The target is actinorhodin polyketide synthase from Actinomycetes.

Target sequence: MPGSSPFTLDHLRATLRAAAGADDISSLEGAIDDTEFVSLGYDSIALLETTSRIEREWSVSLDEQAMAAASTPRELVALVNAHLSAKTP

Starting nanobody binder, numbered sequentially along the chain: QVQLQESGGGLVQAGGSLRLSCAASGNIISRTAMGWYRQAPGKEREFVAAITTSGKTYYADSVKGRFTISRDNAKNTVYLQMNSLKPEDTAVYYCASGFAPYWGQGTQVTVSS

In silico complex, binder last:
């Protein structure tokens, strides 16, 4: 019974931490759904790393549209799940 | 603290080439995405190119096909090869890491017609 999105905020948190490398991003714990990525320390380059990791791990294509649409974690999670739904025959 | 140092800028004629280098004082080049922004006088800073930790590259449309970003992890350095330069490429070019705290001071590229 599918009751939740395949890609979750917790998946995004793990990916954001991996993209940050060794830096401490303790701000990723808690309610970050509507916090802009720039306020979490992620600029355009950081988001490209994050989306590149998502593309590989989830077999989706997120390009310039992902960057333009995803200023918050909520938006990026929604975008990824939209792409996952579109690729399912 | 990680510091990024750009070099390789200068004056070049339209159609020419330059290679920019960005050396890091810390072991950051292999651990995060790296990239380049540029800023022309009176304009907002714009994204130019990025390379991810997996080696995937991204380019702004205005430079696609002319610029190539690369990374040498052994030298802790990122490069931007700029070919077929145009006067509109004139700007200060900044190296940056995937986290906003790490920016270089910039290197001037001037393309004369």
């Amino acid at each position: 019974m599918p009751g939740s999105s395949p890609f979750t905020l917790d998946h995004l948190r793990a990916t954001l931490r991996a993209a940050a490398g060794a830096d401490d991003i303790s701000s990723l714990e808690g309610a970050i759904d509507d916090t802009e990525f720039v306020s979490l320390g992620y600029d355009s380059i950081a988001l490209l790393e994050t989306t590149s990791r998502i593309e590989r791990e989830w077999s989706v294509s997120l390009d310039e549209q992902a960057m333009a649409a995803a200023s918050t974690p909520r938006e990026l999670v929604a975008l990824v799940n939209a792409h996952l739904s579109a690729k399912t025959p | 603290q990680v510091q990024l140092q750009e070099s390789g800028g200068g004056l070049v004629q339209a159609g020419g080439s330059l290679r920019l280098s960005c050396a890091a004082s810390g072991n950051i080049i292999s651990r995060t995405a790296m990239g380049w922004y540029r800023q022309a006088p009176g304009k907002e800073r714009e994204f130019v190119a990025a390379i991810t930790t997996s080696g995937k590259t991204y380019y702004a449309d205005s430079v696609k096909g002319r610029f190539t970003i690369s990374r040498d992890n052994a030298k802790n350095t990122v490069y931007l090869q700029m070919n077929s330069l145009k006067p509109e490429d004139t700007a200060v070019y900044y190296c940056a890491s995937g986290f906003a705290p790490y920016w270089g001071q910039g290197t001037q590229v001037t393309v004369s017609s």

All structures and outcomes here are computational predictions, judged at the binding interface, rather than measurements.

## Mutant 1

Binder G35 in CDR1 grazes target I45, while binder Y59 and Y102 make no consistent contact. When G35E, Y59F and Y102Q are introduced, the predicted complex is far weaker, and the starting design remains the incumbent, the best so far. No reliable binding pose emerges. Glutamate may be too large and polar to sit beside I45, although its effect is not isolated.

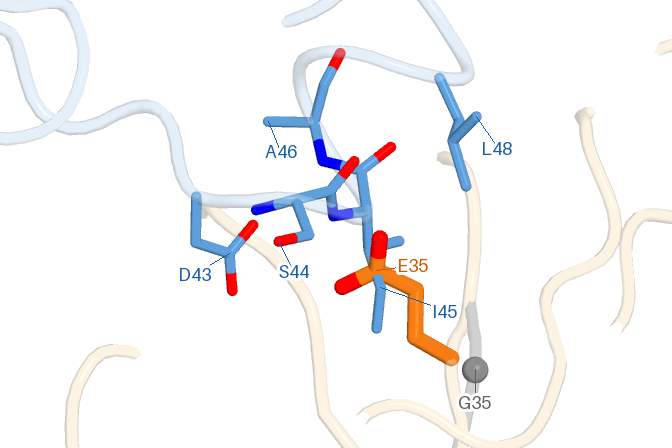
G35E overlaid on the earlier pose near target D43, I45 and L48, with the old side chain gray, the new orange and target residues blue. Dashes in these pictures mark polar contacts in a single prediction; only those that persist from model to model count as bonds in the text.

## Mutant 2

T53D, G98T and F99S alter CDR2 and CDR3. Binder T53 hydrogen-bonds to target E49, G98 skims target D43, I45 and A46, and F99 rests against target A19, A20 and Y42. The mutant is classified as strongly affinity-reducing in the prediction, and its placement is uncertain. Aspartate plausibly repels E49, while serine gives up a broad nonpolar surface.

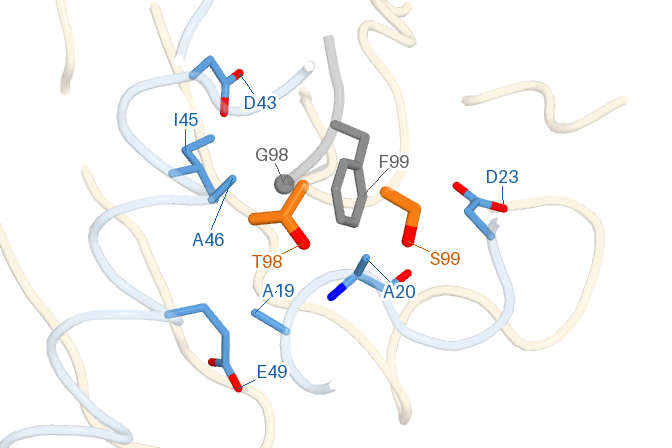
F99S and G98T overlaid near target A19, A20, I45 and A46.

## Mutant 3

Binder A33 lies against target E49, and binder S97 just reaches target I45. With A33D and S97D, the nanobody is likely a much poorer binder than the incumbent. Its contacts cannot be assigned, but two new carboxylates probably suit neither an acidic neighbor nor a nonpolar one.

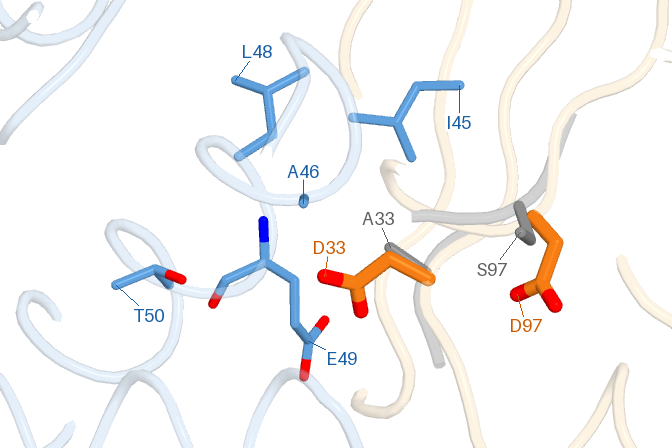
A33D and S97D overlaid near target I45, A46 and E49.

## Mutant 4

Binder K56 forms a salt bridge with target E55, Y58 leans on target L48, and F99 covers target A19, A20 and Y42. The binder is modified through K56R, Y58D and F99L, and its predicted affinity falls. No dependable pose results. Arginine preserves the charge, so the likelier causes are the lost aromatic rings and an added acid near E55.

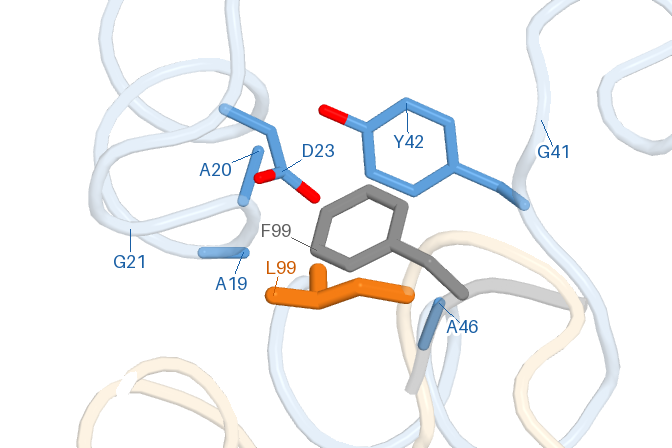
F99L overlaid near target A19, A20 and Y42.

## Mutant 5

In CDR2, binder T52 touches target S52, K56 pairs with target E55, and Y58 meets target L48. When T52L, K56D and Y58R are introduced, the modelled complex is tighter. All three mutations pass into the new incumbent.

Binder L52 now packs against target L48 and E49. Binder D56 has no stable partner, but R58 takes over the salt bridge to E55 while still touching L48. In the binder's framework, Y37 gains packing against target S44 and hydrogen bonds to the backbone of target S44 and I45. Leucine's larger nonpolar surface and the relocated charge may together seat the binder better, but no single mutation can be credited.

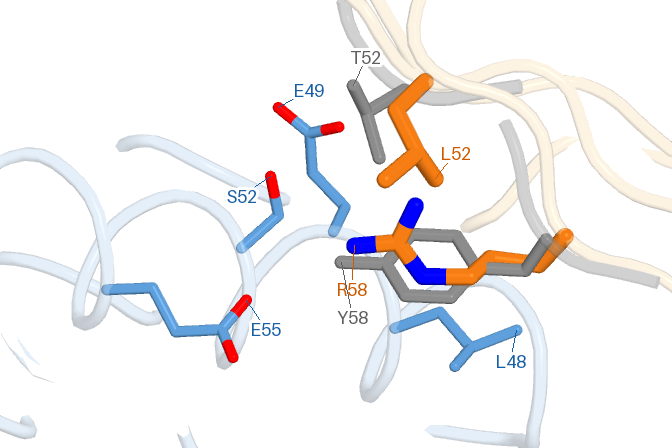
Y58R and T52L beside target L48, E49, S52 and E55.

## Mutant 6

G35R, L52G and P101F affect the binder's glancing contact with target I45, its packing against target L48 and E49, and its light touch on target D43, respectively. The computed classification is strongly affinity-reducing, with no trustworthy pose. Glycine removes the leucine side chain, and the two bulky replacements may crowd the interface.

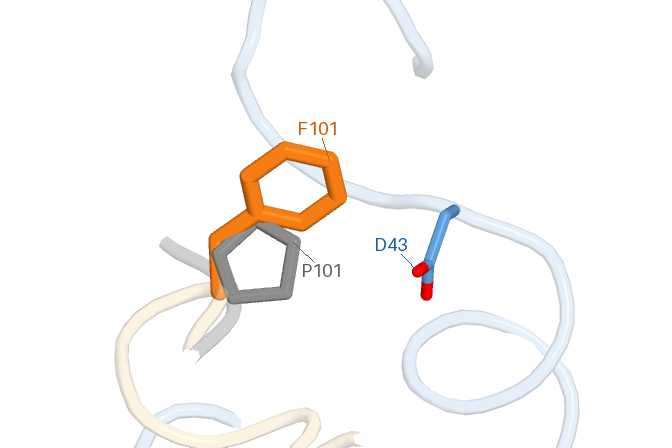
P101F overlaid near target D43.

## Mutant 7

Binder M34 brushes target I45, and binder A50 packs against it. Binder T53 lies against target E49 and hydrogen-bonds to both E49 and target R53. M34F, A50V and T53N likely make a poorer binder than the incumbent.

F34 and V50 keep similar contacts, but N53 retains only its backbone hydrogen bond to E49. Binder F47 loses its packing against target S44, as does binder R58 against target L48. New hydrogen bonds from binder R31 to target R53 and binder T32 to target A19 apparently do not compensate. Threonine's compact, hydroxyl-bearing side chain may fit E49 better than an amide does.

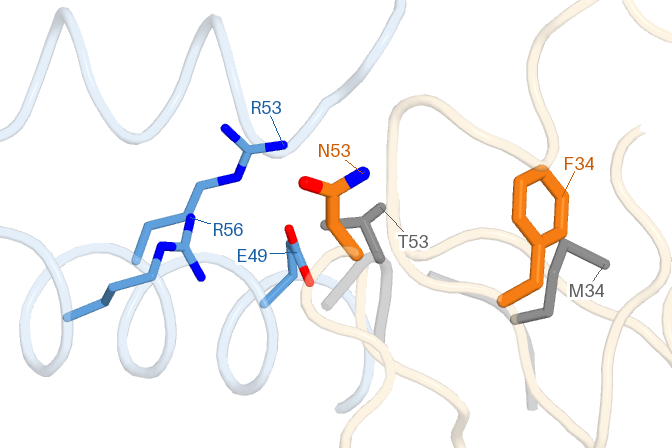
T53N and M34F with target E49, R53 and R56.

## Mutant 8

Binder R31 barely reaches target G21, while binder T53 hydrogen-bonds to target E49 and R53. The binder is altered through R31V and T53H, and its expected affinity falls. V31 makes no lasting contact, and H53 keeps only the backbone hydrogen bond to E49. The parallel with asparagine suggests that the threonine side chain matters, although neither replacement is tested alone.

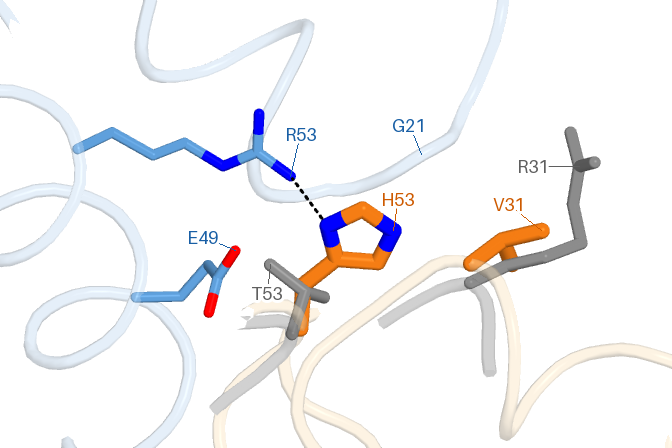
T53H and R31V with target G21, E49 and R53.

## Mutant 9

Binder G35 and S97 lightly touch target I45 and D43, respectively, and binder L52 rests on target L48 and E49. When G35L, L52M and S97L are introduced, the predicted complex is far weaker and its geometry unresolved. Methionine is a fairly conservative replacement, so suspicion falls on the extra bulk at the two small positions.

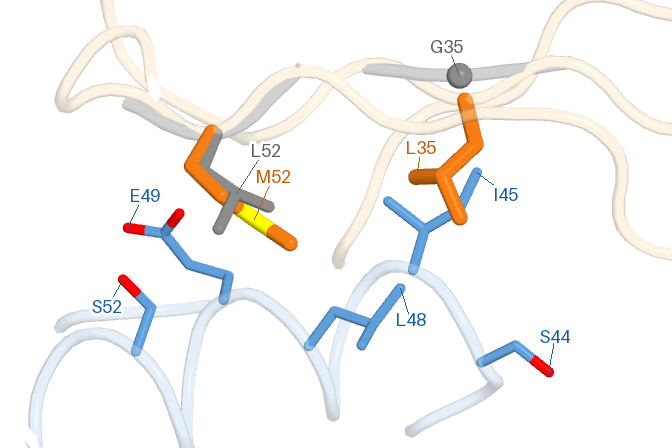
L52M and G35L overlaid near target I45, L48 and E49.

## Mutant 10

G35E and P101T replace binder residues that only skim target I45 and D43, respectively. The prediction classes this mutant as strongly affinity-reducing and offers no reliable pose. G35E is shared with mutant 1, suggesting that a glycine with little contact can still matter because of the room it leaves.

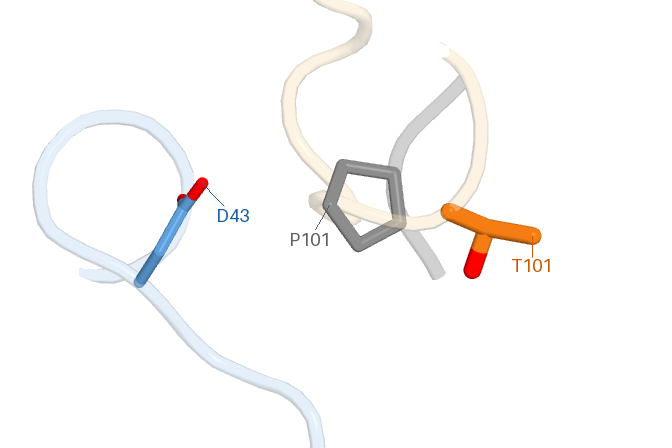
P101T overlaid near target D43.

## Mutant 11

In the incumbent's CDR1, I29 has no regular target contact and T32 only grazes target A19. With I29V and T32Y, the nanobody is likely a far better binder, and it becomes the incumbent with both mutations.

Binder Y32 packs against target A20 and hydrogen-bonds to its backbone, while binder F99 gains contact with target L16. V29 still has no partner. Tyrosine, offering both a ring and a far-reaching hydroxyl, is therefore the more plausible contributor, though valine could act indirectly on the loop.

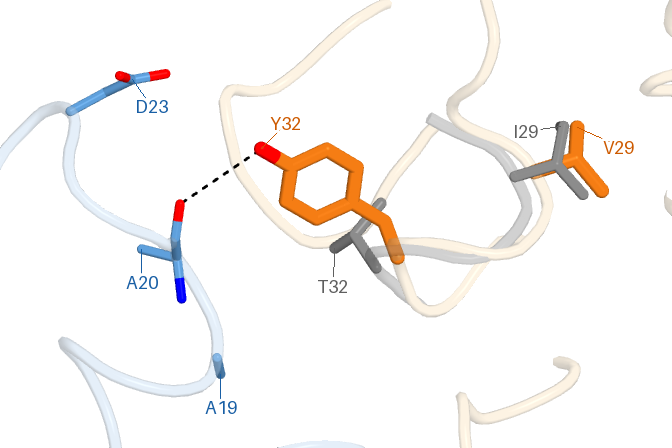
T32Y and I29V with target A19, A20 and D23.

## Mutant 12

Binder L52 contacts target L48 and E49, and binder F99 now nestles among target L16, A19, A20, Y42, A46 and E49. The binder is changed through L52G and F99Y, and its computed affinity falls steeply. The new contacts are uncertain. Lost leucine packing, a hydroxyl forced into largely nonpolar surroundings, or both could be responsible.

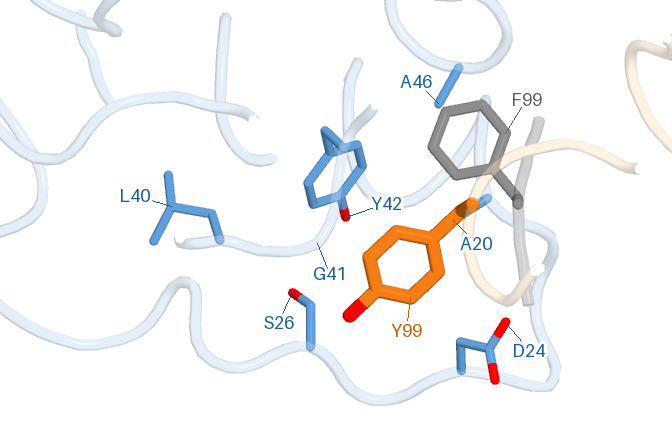
F99Y with target A20, Y42 and A46.

## Mutant 13

Binder A33 touches target E49, L52 touches target L48 and E49, and S54 brushes target S52 and R56. When A33G, L52K and S54H are introduced, the modelled complex is much weaker, with no well-defined pose. Although lysine could in principle pair with E49, the loss of nonpolar packing at binder positions 33 and 52 may outweigh any such attraction.

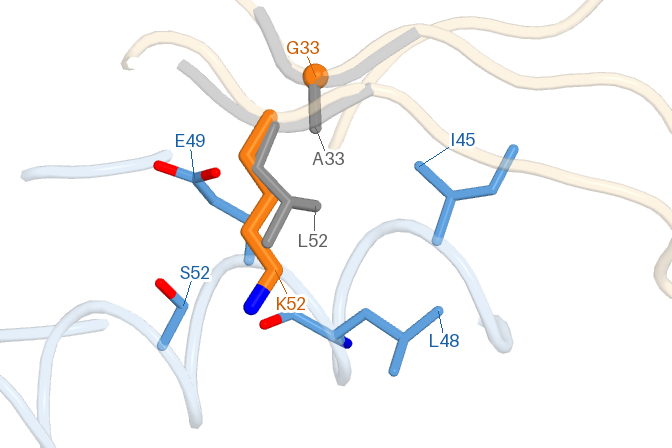
L52K and A33G overlaid near target L48, E49 and S52.

## Mutant 14

R58Y restores the binder's original tyrosine in place of an arginine that now contacts only target L48. F99A removes the ring lying among target L16, A19, A20, Y42, A46 and E49. The predicted classification is strongly affinity-reducing.

Y58 still meets L48, but A99 reaches only A20. Binder Y32 also loses its hold on target A20, and binder A50 its packing against target I45. These losses suggest that phenylalanine anchors the surrounding interface, although R58Y may contribute.

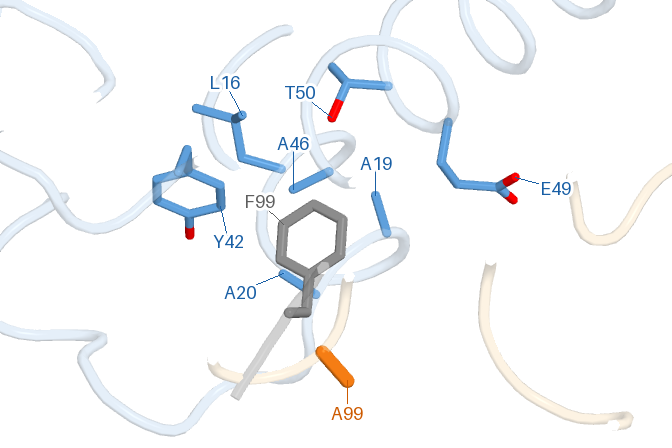
F99A with target L16, A19, A20, Y42 and A46.

## Mutant 15

Binder G35 grazes target I45, T53 hydrogen-bonds to target E49, and F99 occupies the target patch around A20 and Y42. G35M, T53R and F99D likely yield a far poorer binder than the incumbent. No credible pose is found. Crowding, lost hydrogen bonding and a charge on a nonpolar patch are all plausible causes.

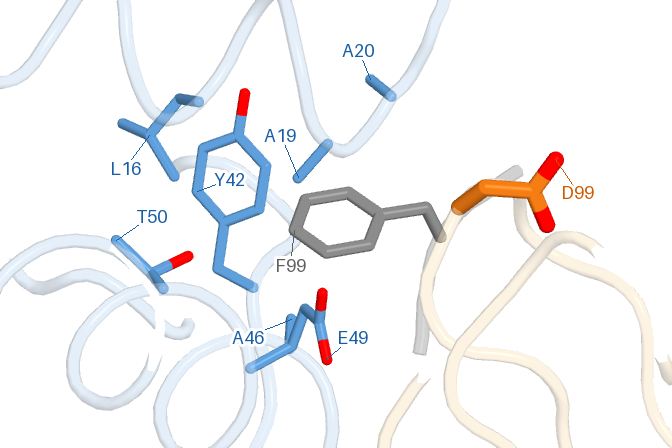
F99D overlaid near target L16, A20, Y42 and E49.

## Mutant 16

Binder G35 sits at the edge of target I45, and binder R58 lies against target L48. The binder is modified through G35L and R58A, and its predicted affinity drops sharply, leaving the pose undetermined. Alanine may be too short to reach L48, and leucine may again overfill the space that glycine leaves.

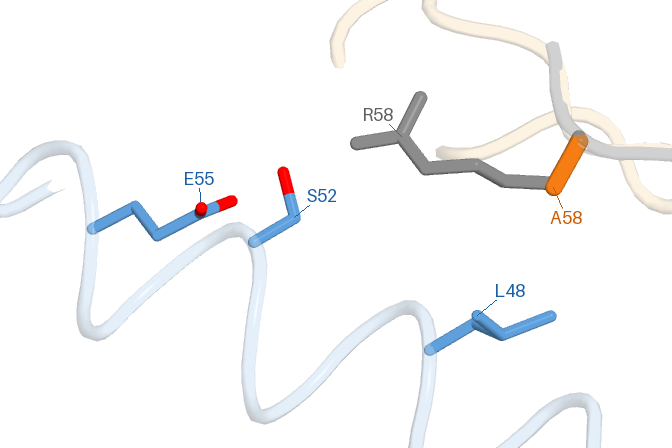
R58A overlaid near target L48, S52 and E55.

## What the predictions favor

The best design is mutant 11, which carries I29V, T32Y, T52L, K56D and Y58R and is predicted to bind far better than the starting nanobody, with a confidently modelled interface.

Final sequence: QVQLQESGGGLVQAGGSLRLSCAASGNIVSRYAMGWYRQAPGKEREFVAAILTSGDTRYADSVKGRFTISRDNAKNTVYLQMNSLKPEDTAVYYCASGFAPYWGQGTQVTVSS

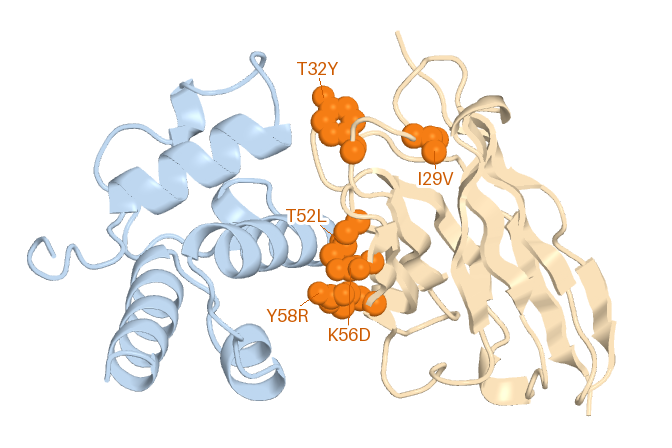
The final complex, with the target pale blue, the binder pale orange and side chains that differ from the start as orange spheres.

The predictions favor aromatic residues around target A20: phenylalanine at binder position 99 for the largely nonpolar patch, and tyrosine at 32 for packing and a hydrogen bond to the target backbone. Along the target helix bearing I45, L48 and E49, they favor a binder with small A33, nonpolar L52 and hydrogen-bonding T53. Binder R58 supplies a long side chain against target L48, though its salt bridge is absent from the final model. Binder Y37, F47 and A50 complete the interface around target I45, with Y37 also hydrogen-bonding to target D43; neither Y37 nor F47 is tested by mutation.

Because every mutant combines changes, the cautions are inferences. The predictions argue against enlarging binder G35, replacing T53 or F99, stripping the nonpolar side chain from position 52, and placing acidic residues beside target I45 or E49.